Mutations in a nanobody designed against a Dabb family protein

The target is a Dabb family protein from Micrococcales, possibly a single domain of it: MTAVRHTVAFALPHPPDSAEEAAFLADARRLATIPGVEGFVVLRADGGELPLALSMEFADRDAYAAYDADPLHRDFVERRWLPTVTAFQEADFAVVPPPSALG

The starting nanobody, numbered sequentially like the target, was: QVQLQESGGGLVQPGGSLRLSCTASESLSSLDSVGWYRQISGKERELVARIYMADSSTDYSDSVKGRFTITRDNTKNTVYLQMNSLKRGDTAVYYCNALYLENGIWYNIWGQGTQVTVSS

Predicted complex (target, then binder):
């Protein structure tokens, strides 16, 4: 089993810290309630074309696939993501675990 | 960056028709999809229709299915929204949207919008 970290950098048409940005991020945080989502964070880049990111972790690729297919995720993509986000880039990573005393 | 120019909005009576046009600054074949969204006053922007450039497949919201038709003309780099049997509830600003991939980044771009008003 290899944990997966799913990260998507993105841009919104709203100013940083605006009411519109806050509302979008609040809706995005609801993705953390989907079964299998762990370590969900919202991130802000220090400059660049893609100033925001969502990042989350799944125990394995089956959990990630279930997230991708989840009705809440599909609805968010159709009703919030696509109408609002101006640019985005996904990066998925296999987690390299820290050394463990358990071996 | 791809630019989109809309035209064709206006005032029309209930039951009337309008055709919206969206012309892209680059070939339609360089885009993933082109869509029409609308924003009814006081509401969030919502999908109306979308056409996918790879196979010309289409998707429509339930509220417009059977009344609106999205089509493409590759020679004019233009996507059309034919709106028939217009209702007062169709009054909105209509926005053209395009989605495309360039250098690993997805761009989701919008026109400036065109007003459609259905009123007697």
């Amino acid at each position: 089993m290899t944990a997966v970290r799913h990260t998507v950098a993105f841009a919104l048409p709203h100013p940083p810290d605006s009411a519109e940005e806050a509302a979008f991020l609040a809706d995005a945080r609801r993705l953390a309630t989907i079964p299998g989502v762990e370590g969900f964070v919202v991130l802000r880049a220090d400059g660049g074309e893609l100033p925001l990111a969502l990042s989350m972790e799944f125990a394995d690729r089956d959990a990630y696939a279930a997230y991708d297919a989840d009705p809440l995720h599909r609805d968010f993509v159709e009703r919030r993501w696509l109408p609002t986000v101006t640019a985005f880039q996904e990066a998925d990573f296999a987690v390299v675990p820290p050394p463990s005393a358990l071996g | 960056q791809v630019q989109l120019q809309e035209s064709g909005g206006g005032l029309v009576q209930p039951g009337g028709s309008l055709r919206l046009s969206c012309t892209a600054s680059e070939s339609l074949s360089s885009l993933d999809s082109v869509g029409w969204y609308r924003q009814i006053s006081g509401k969030e922007r919502e999908l109306v229709a979308r056409i996918y450039m790879a196979d010309s497949s289409t998707d429509y919201s339930d509220s417009v299915k059977g009344r609106f038709t999205i089509t493409r003309d590759n020679t004019k780099n233009t996507v059309y929204l034919q709106m028939n049997s217009l209702k007062r509830g169709d009054t909105a600003v209509y926005y053209c949207n395009a989605l495309y991939l360039e250098n690993g980044i997805w761009y989701n771009i919008w026109g400036q919008g065109t007003q459609v008003t259905v009123s007697s």

Every structure and outcome here was computed, and none has been tested at the bench.

The first variant combined Gly104Pro and Asn108Gly in the binder's CDR3. Gly104 had made a backbone hydrogen bond to the target's Gln89, while Asn108 had hydrogen-bonded to the backbone of the target's Leu82 and Val85 and lain against Thr86, pairing with it backbone to backbone. The variant underperformed the starting design in silico. Pro104 merely rested against Gln89, and Gly108 kept only the backbone pairing. The lost hydrogen bonds probably outweighed new contacts elsewhere, and the binder's Asp59 also came close to the target's like-charged Glu78.

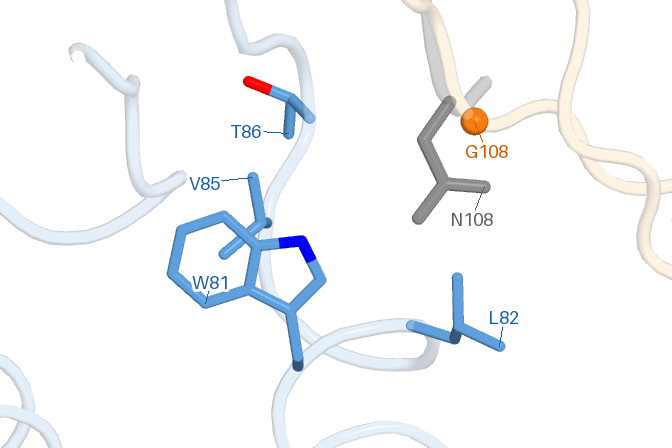
Asn108Gly beside the target's Trp81, Leu82, Val85 and Thr86, with the old side chain gray, the new one orange and target residues blue. These views use one predicted model apiece and draw its polar contacts as dashes; a bond that most other predictions lack is treated as absent in the text.

Leu99Asn and Trp106Phe altered two CDR3 residues facing the target's Phe88. Leu99 had grazed that ring, and Trp106 had leaned on it while sharing a backbone hydrogen bond. The pair was predicted to be strongly deleterious. Phe106 preserved both interactions, but Asn99 had no lasting contact. A smaller ring and a polar neighbor may have covered Phe88 less well.

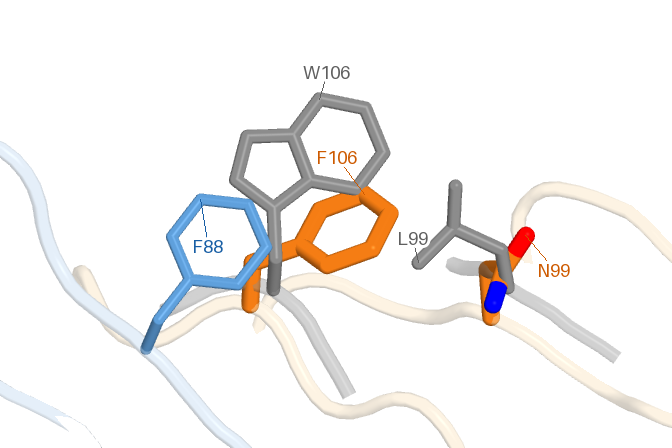
Trp106Phe and Leu99Asn with the target's Phe88.

Thr58Ala changed a CDR2 residue with no regular target contact, and Asn108Leu removed the amide that bonded to the backbone of the target's Leu82 and Val85. This variant outperformed the start in silico and became the running best. Leu108 nestled against Leu82 and Val85 and still paired with Thr86, while Ala58 stayed uninvolved. The binder's Leu47 and Leu99 settled against the target's Glu78 and Phe88, respectively, though its Ile105 left Leu50. The nonpolar patch plausibly suited leucine, but the two mutations were not separated.

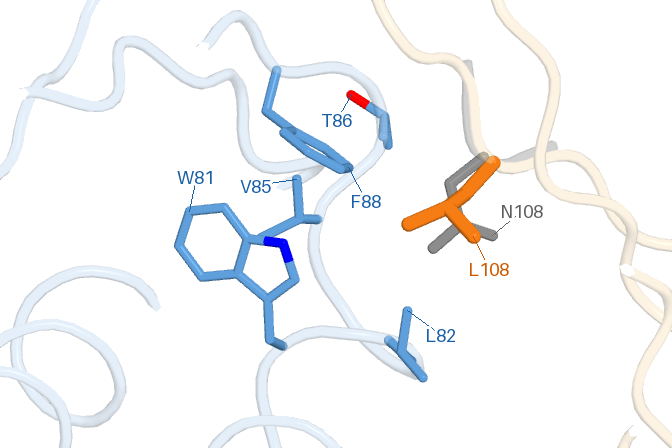
Asn108Leu among the target's Trp81, Leu82, Val85, Thr86 and Phe88.

Gly104Asn came with Leu108Asn, changing the glycine bonded to the target's Gln89 and the leucine lying against Leu82 and Val85. Compared with the running best, the result was predicted to be deleterious. Asn104 retained the backbone bond, Asn108 recovered its original hydrogen bonds, and the binder's Leu47 left the target's Glu78. This suggested that nonpolar contact was worth more than polar bonding at 108, although Asn104 could have contributed.

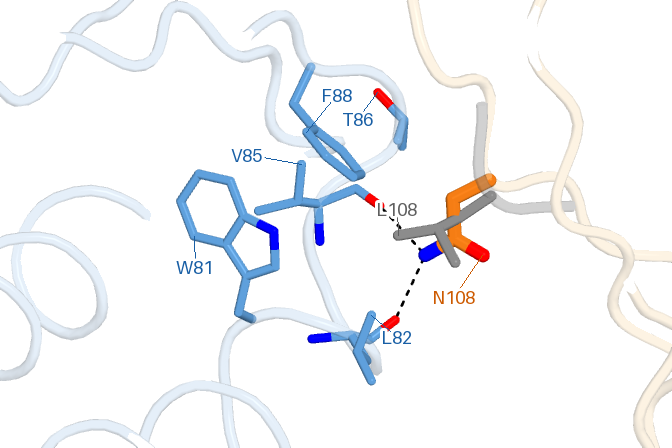
Leu108Asn with the target's Trp81, Leu82, Val85, Thr86 and Phe88.

Tyr107Arg replaced a CDR3 tyrosine that had hydrogen-bonded to the target's Glu49 and touched Ala87. The mutation was predicted to be beneficial and was carried forward. Arg107 gave up the Ala87 contact and formed a salt bridge with Glu49. A long, positively charged side chain was apparently a better partner for this acidic loop residue than a neutral hydroxyl.

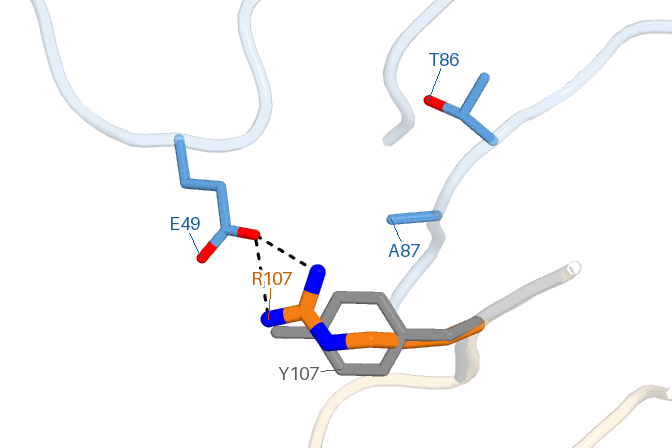
Tyr107Arg near the target's Glu49, Thr86 and Ala87.

Arg50Trp was paired with Gly104His. In CDR2, Arg50 had rested on the target's Leu82, and Gly104 still held its backbone bond to Gln89. In silico, the variant underperformed the running best by a wide margin. His104 kept that bond, but Trp50 found no stable partner, and the binder's Asn97 lost a hydrogen bond to the Leu82 backbone. The rigid indole may have been unable to follow arginine's path to Leu82, though histidine's share was unknown.

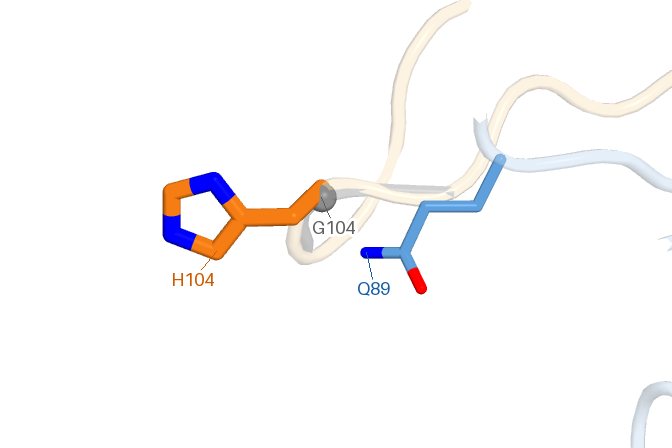
Gly104His beside the target's Gln89.

Ser56Gly and Ser57Arg replaced two CDR2 serines, neither in sustained contact with the target. Together they were predicted to be neutral and were not kept. The new residues also stayed clear of the target, so the added flexibility and charge presumably had little to act on.

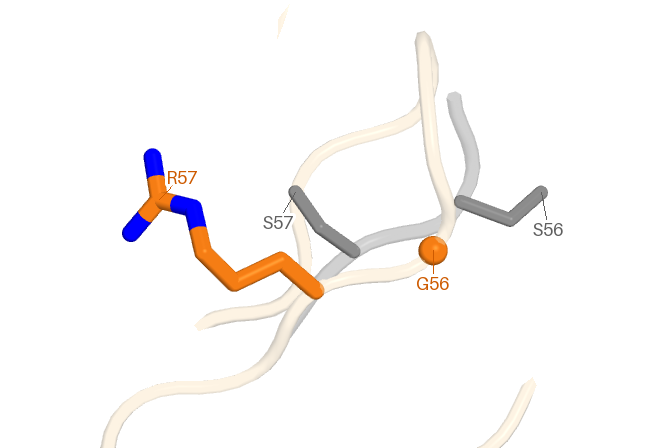
Ser57Arg and Ser56Gly, with no target residue near enough to draw.

Leu28Ile changed a CDR1 residue that lay outside the interface. It performed about as well as the running best in silico and was set aside. Ile28 made no persistent contact either, as might be expected of a conservative swap away from the target.

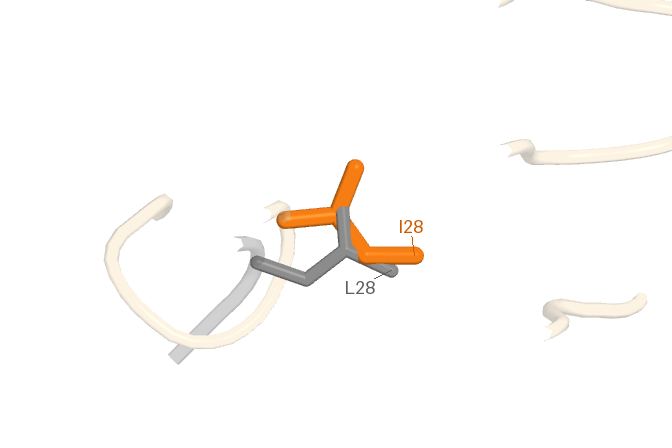
Leu28Ile, with no target residue within drawing distance.

Gly104Leu and Leu108Asp returned to the binder positions that met the target's Gln89 and its Leu82 and Val85, respectively. The predicted effect was severely deleterious. Leu104 maintained the backbone bond. Asp108 paired with and touched Thr86 but abandoned Leu82 and Val85, and the binder's Asn97 again lost its bond to Leu82. A carboxylate facing nonpolar side chains and backbone carbonyls was the likelier cause, since it would shed water with little in return.

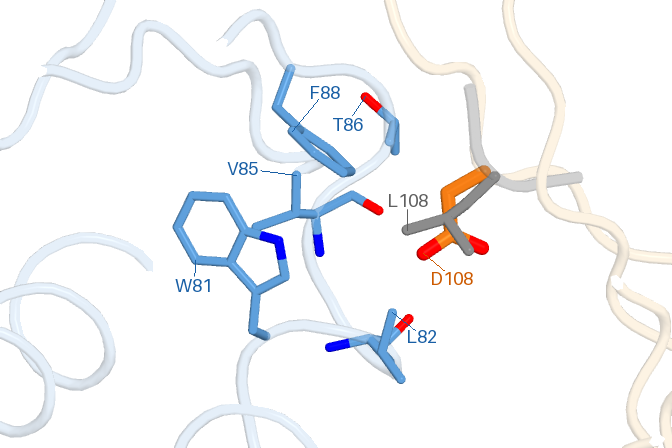
Leu108Asp among the target's Trp81, Leu82, Val85, Thr86 and Phe88.

Arg50Lys and Arg107Pro replaced the arginine touching the target's Leu82 and the one bridging to Glu49. This variant fell far short of the running best in silico. It could not be placed reliably on the target, so its contacts were unknown. Proline cannot form the salt bridge and may have distorted the CDR3 stretch that paired with the target's strand, but a role for Lys50 could not be excluded.

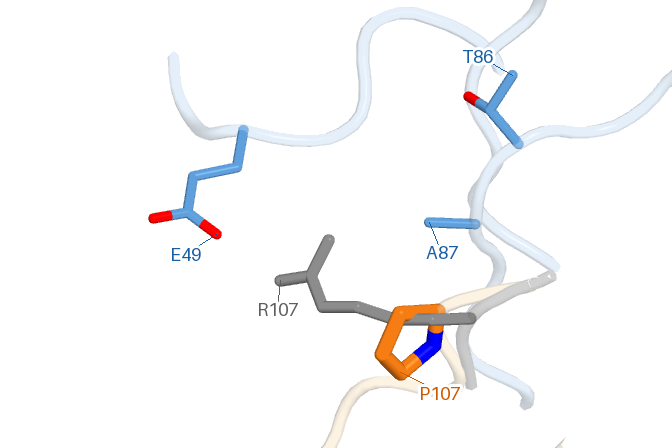
Arg107Pro with the target's Glu49, Thr86 and Ala87.

Leu99Trp and Arg107Asn changed the leucine against the target's Phe88 and the arginine paired with Glu49. Prediction marked the combination as highly deleterious, and no trustworthy binding arrangement emerged. Tryptophan may have crowded the space beside Phe88 while the short, neutral asparagine forfeited the charge pairing, but there were no dependable contacts to confirm either idea.

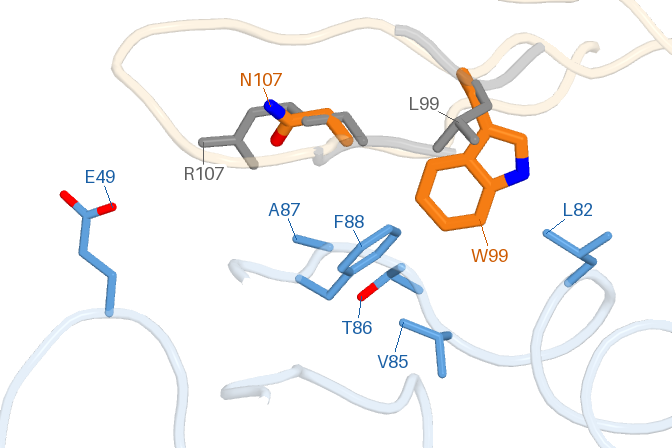
Leu99Trp and Arg107Asn with the target's Glu49, Leu82, Val85, Thr86, Ala87 and Phe88.

Arg50Asp changed only the binder arginine that lay against the target's Leu82. It underperformed in silico. Asp50 did not engage the target, and the binder's Asn97 lost its bond to the Leu82 backbone, although Leu108 gained contact with the target's Phe88. Arginine's reach thus seemed to matter, and a negative charge may also have been unwelcome in the vicinity of the target's Glu78.

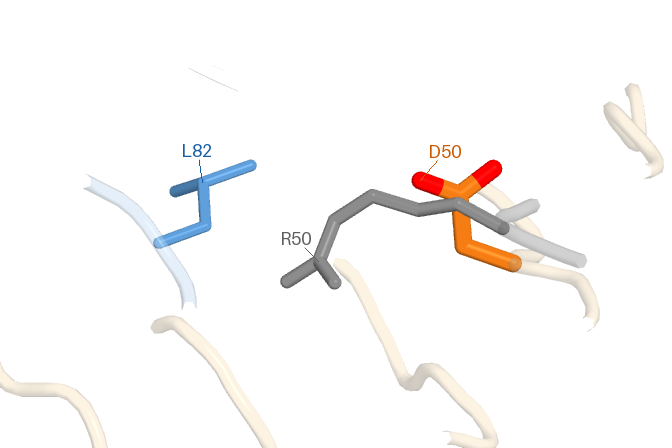
Arg50Asp beside the target's Leu82.

Leu99Ile and Leu108Tyr altered the binder leucines that covered the target's Phe88 and its Leu82 and Val85, respectively. The variant underperformed badly in silico. Tyr108 touched Trp81, Leu82, Val85, Thr86 and Phe88, added a hydrogen bond to Trp81 and kept the backbone pairing. However, Ile99 lost Phe88, and the binder's Tyr37, Leu47 and Arg50 came away from the target's Pro83, Glu78 and Leu82, respectively. The large ring may have propped the surfaces apart, making one residue's gains a loss for its neighbors, though branched Ile99 could also have been responsible.

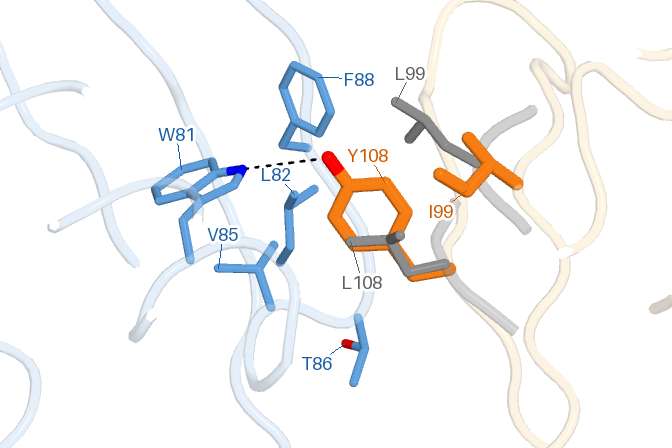
Leu108Tyr and Leu99Ile with the target's Trp81, Leu82, Val85, Thr86 and Phe88.

Arg107Ala trimmed the side chain that bridged to the target's Glu49. The mutation was predicted to be deleterious. Ala107 only brushed Thr86 and Ala87. The binder's Tyr37 gained a hydrogen bond to the backbone of the target's Glu78 and its Ile105 met Gln89, but its Asp59 approached Glu78's like charge. As a lone mutation, this supported the inference that the salt bridge was valuable.

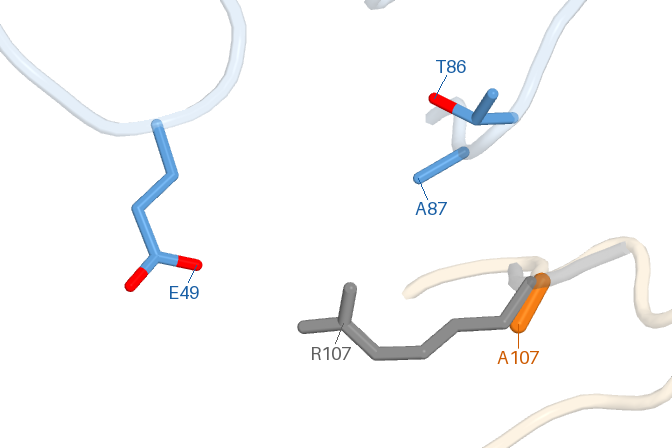
Arg107Ala near the target's Glu49, Thr86 and Ala87.

Leu99Phe was combined with Ile105Gly. Leu99 had sat against the target's Phe88, whereas Ile105 had only skimmed Glu49, Leu50 and Ala87 through Gln89. The pair was predicted to be heavily deleterious, and its position on the target was too uncertain to read contacts from. Extra bulk at 99 might have fitted poorly, or a second consecutive glycine might have loosened CDR3.

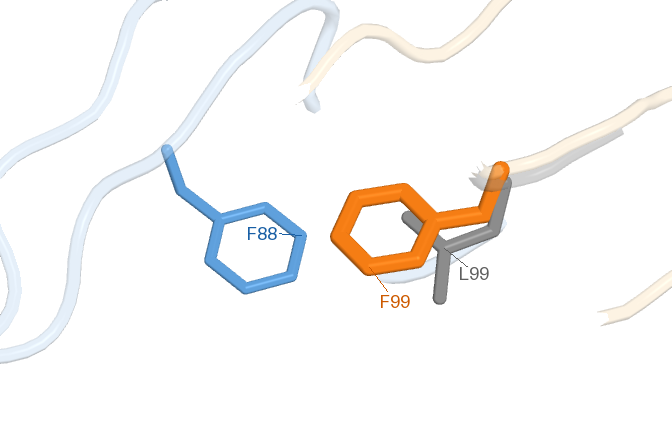
Leu99Phe with the target's Phe88, the variant laid onto the earlier design's pose.

Gly104Arg and Ile105Val changed the glycine bonded to the target's Gln89 and the lightly engaged isoleucine next to it. The outcome was predicted to be neutral, leaving the running best in place. Arg104 kept the backbone bond, and Val105 made much the same glancing contacts, apart from Glu49. Position 104 apparently worked through its main chain and could accommodate a long side chain.

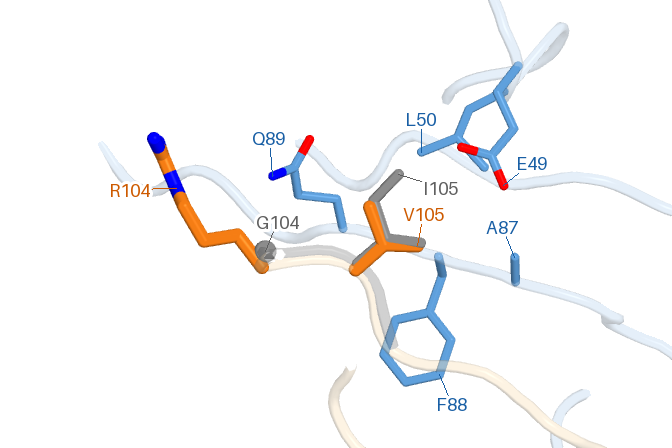
Ile105Val and Gly104Arg with the target's Glu49, Leu50, Ala87, Phe88 and Gln89.

Ser33Phe in CDR1 and Ala54Asp in CDR2 replaced residues that had no consistent target contact. The variant outperformed the running best in silico, and both mutations were kept. Phe33 lay against the target's Leu82, while the binder's Arg50 moved from Leu82 into a salt bridge with Glu78. Asp54 remained unengaged, and the binder's Leu47 and Asn97 lost their contacts with Glu78 and Leu82, respectively. The ring probably covered the leucine and freed arginine for a charged partner, although neither mutation was tested alone.

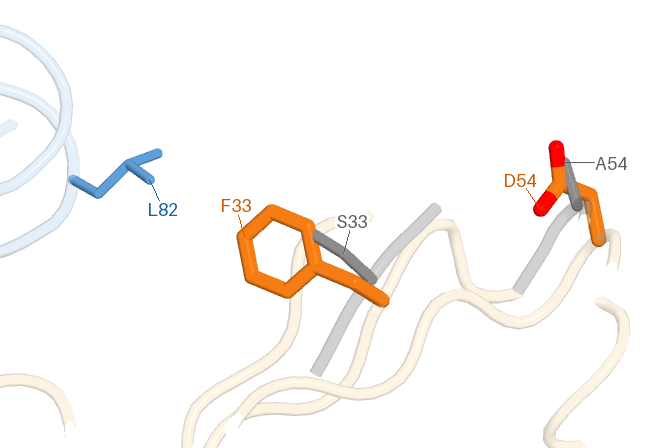
Ser33Phe and Ala54Asp with the target's Leu82.

That variant was the best overall, carrying Ser33Phe, Ala54Asp, Thr58Ala, Tyr107Arg and Asn108Leu. It far outperformed the start in silico and had a confidently predicted interface. Its sequence was: QVQLQESGGGLVQPGGSLRLSCTASESLSSLDFVGWYRQISGKERELVARIYMDDSSADYSDSVKGRFTITRDNTKNTVYLQMNSLKRGDTAVYYCNALYLENGIWRLIWGQGTQVTVSS

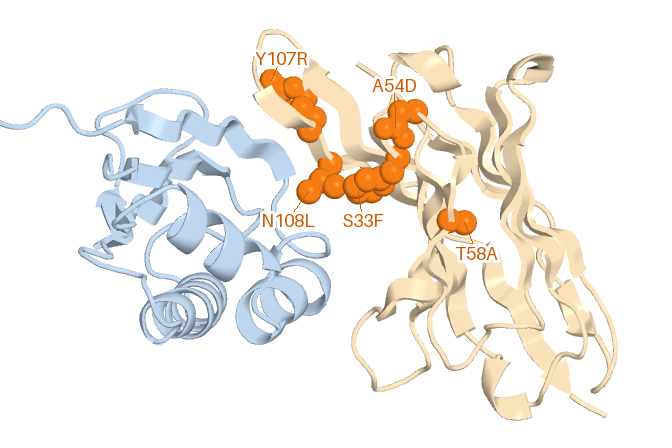
The final complex, with the target pale blue, the binder pale orange and side chains differing from the start shown as orange spheres.

Overall, the predictions favored a CDR3 aligned with the target's strand, with backbone hydrogen bonds from binder positions 104, 106 and 108 to Gln89, Phe88 and Thr86. Around these, they favored nonpolar cover: the binder's Leu108 against Leu82, Val85 and Phe88, its Leu99 and Trp106 against Phe88, its Phe33 against Leu82, and its framework Tyr37 and Trp110 against Pro83. The target's acidic Glu49 and Glu78 were best met by arginines at binder positions 107 and 50, the two preferences supported by single mutations.

The predictions disfavored short or uncharged replacements for those arginines, proline at 104 or 107, glycine, polar residues or tyrosine at 108, and every tested substitute for Leu99. Most of these came in paired mutations, so individual blame remained uncertain. The changes tried at binder positions 28, 56 and 57 made little difference, and well-fitting side chains that left neighboring contacts productive appeared to matter more than sheer bulk.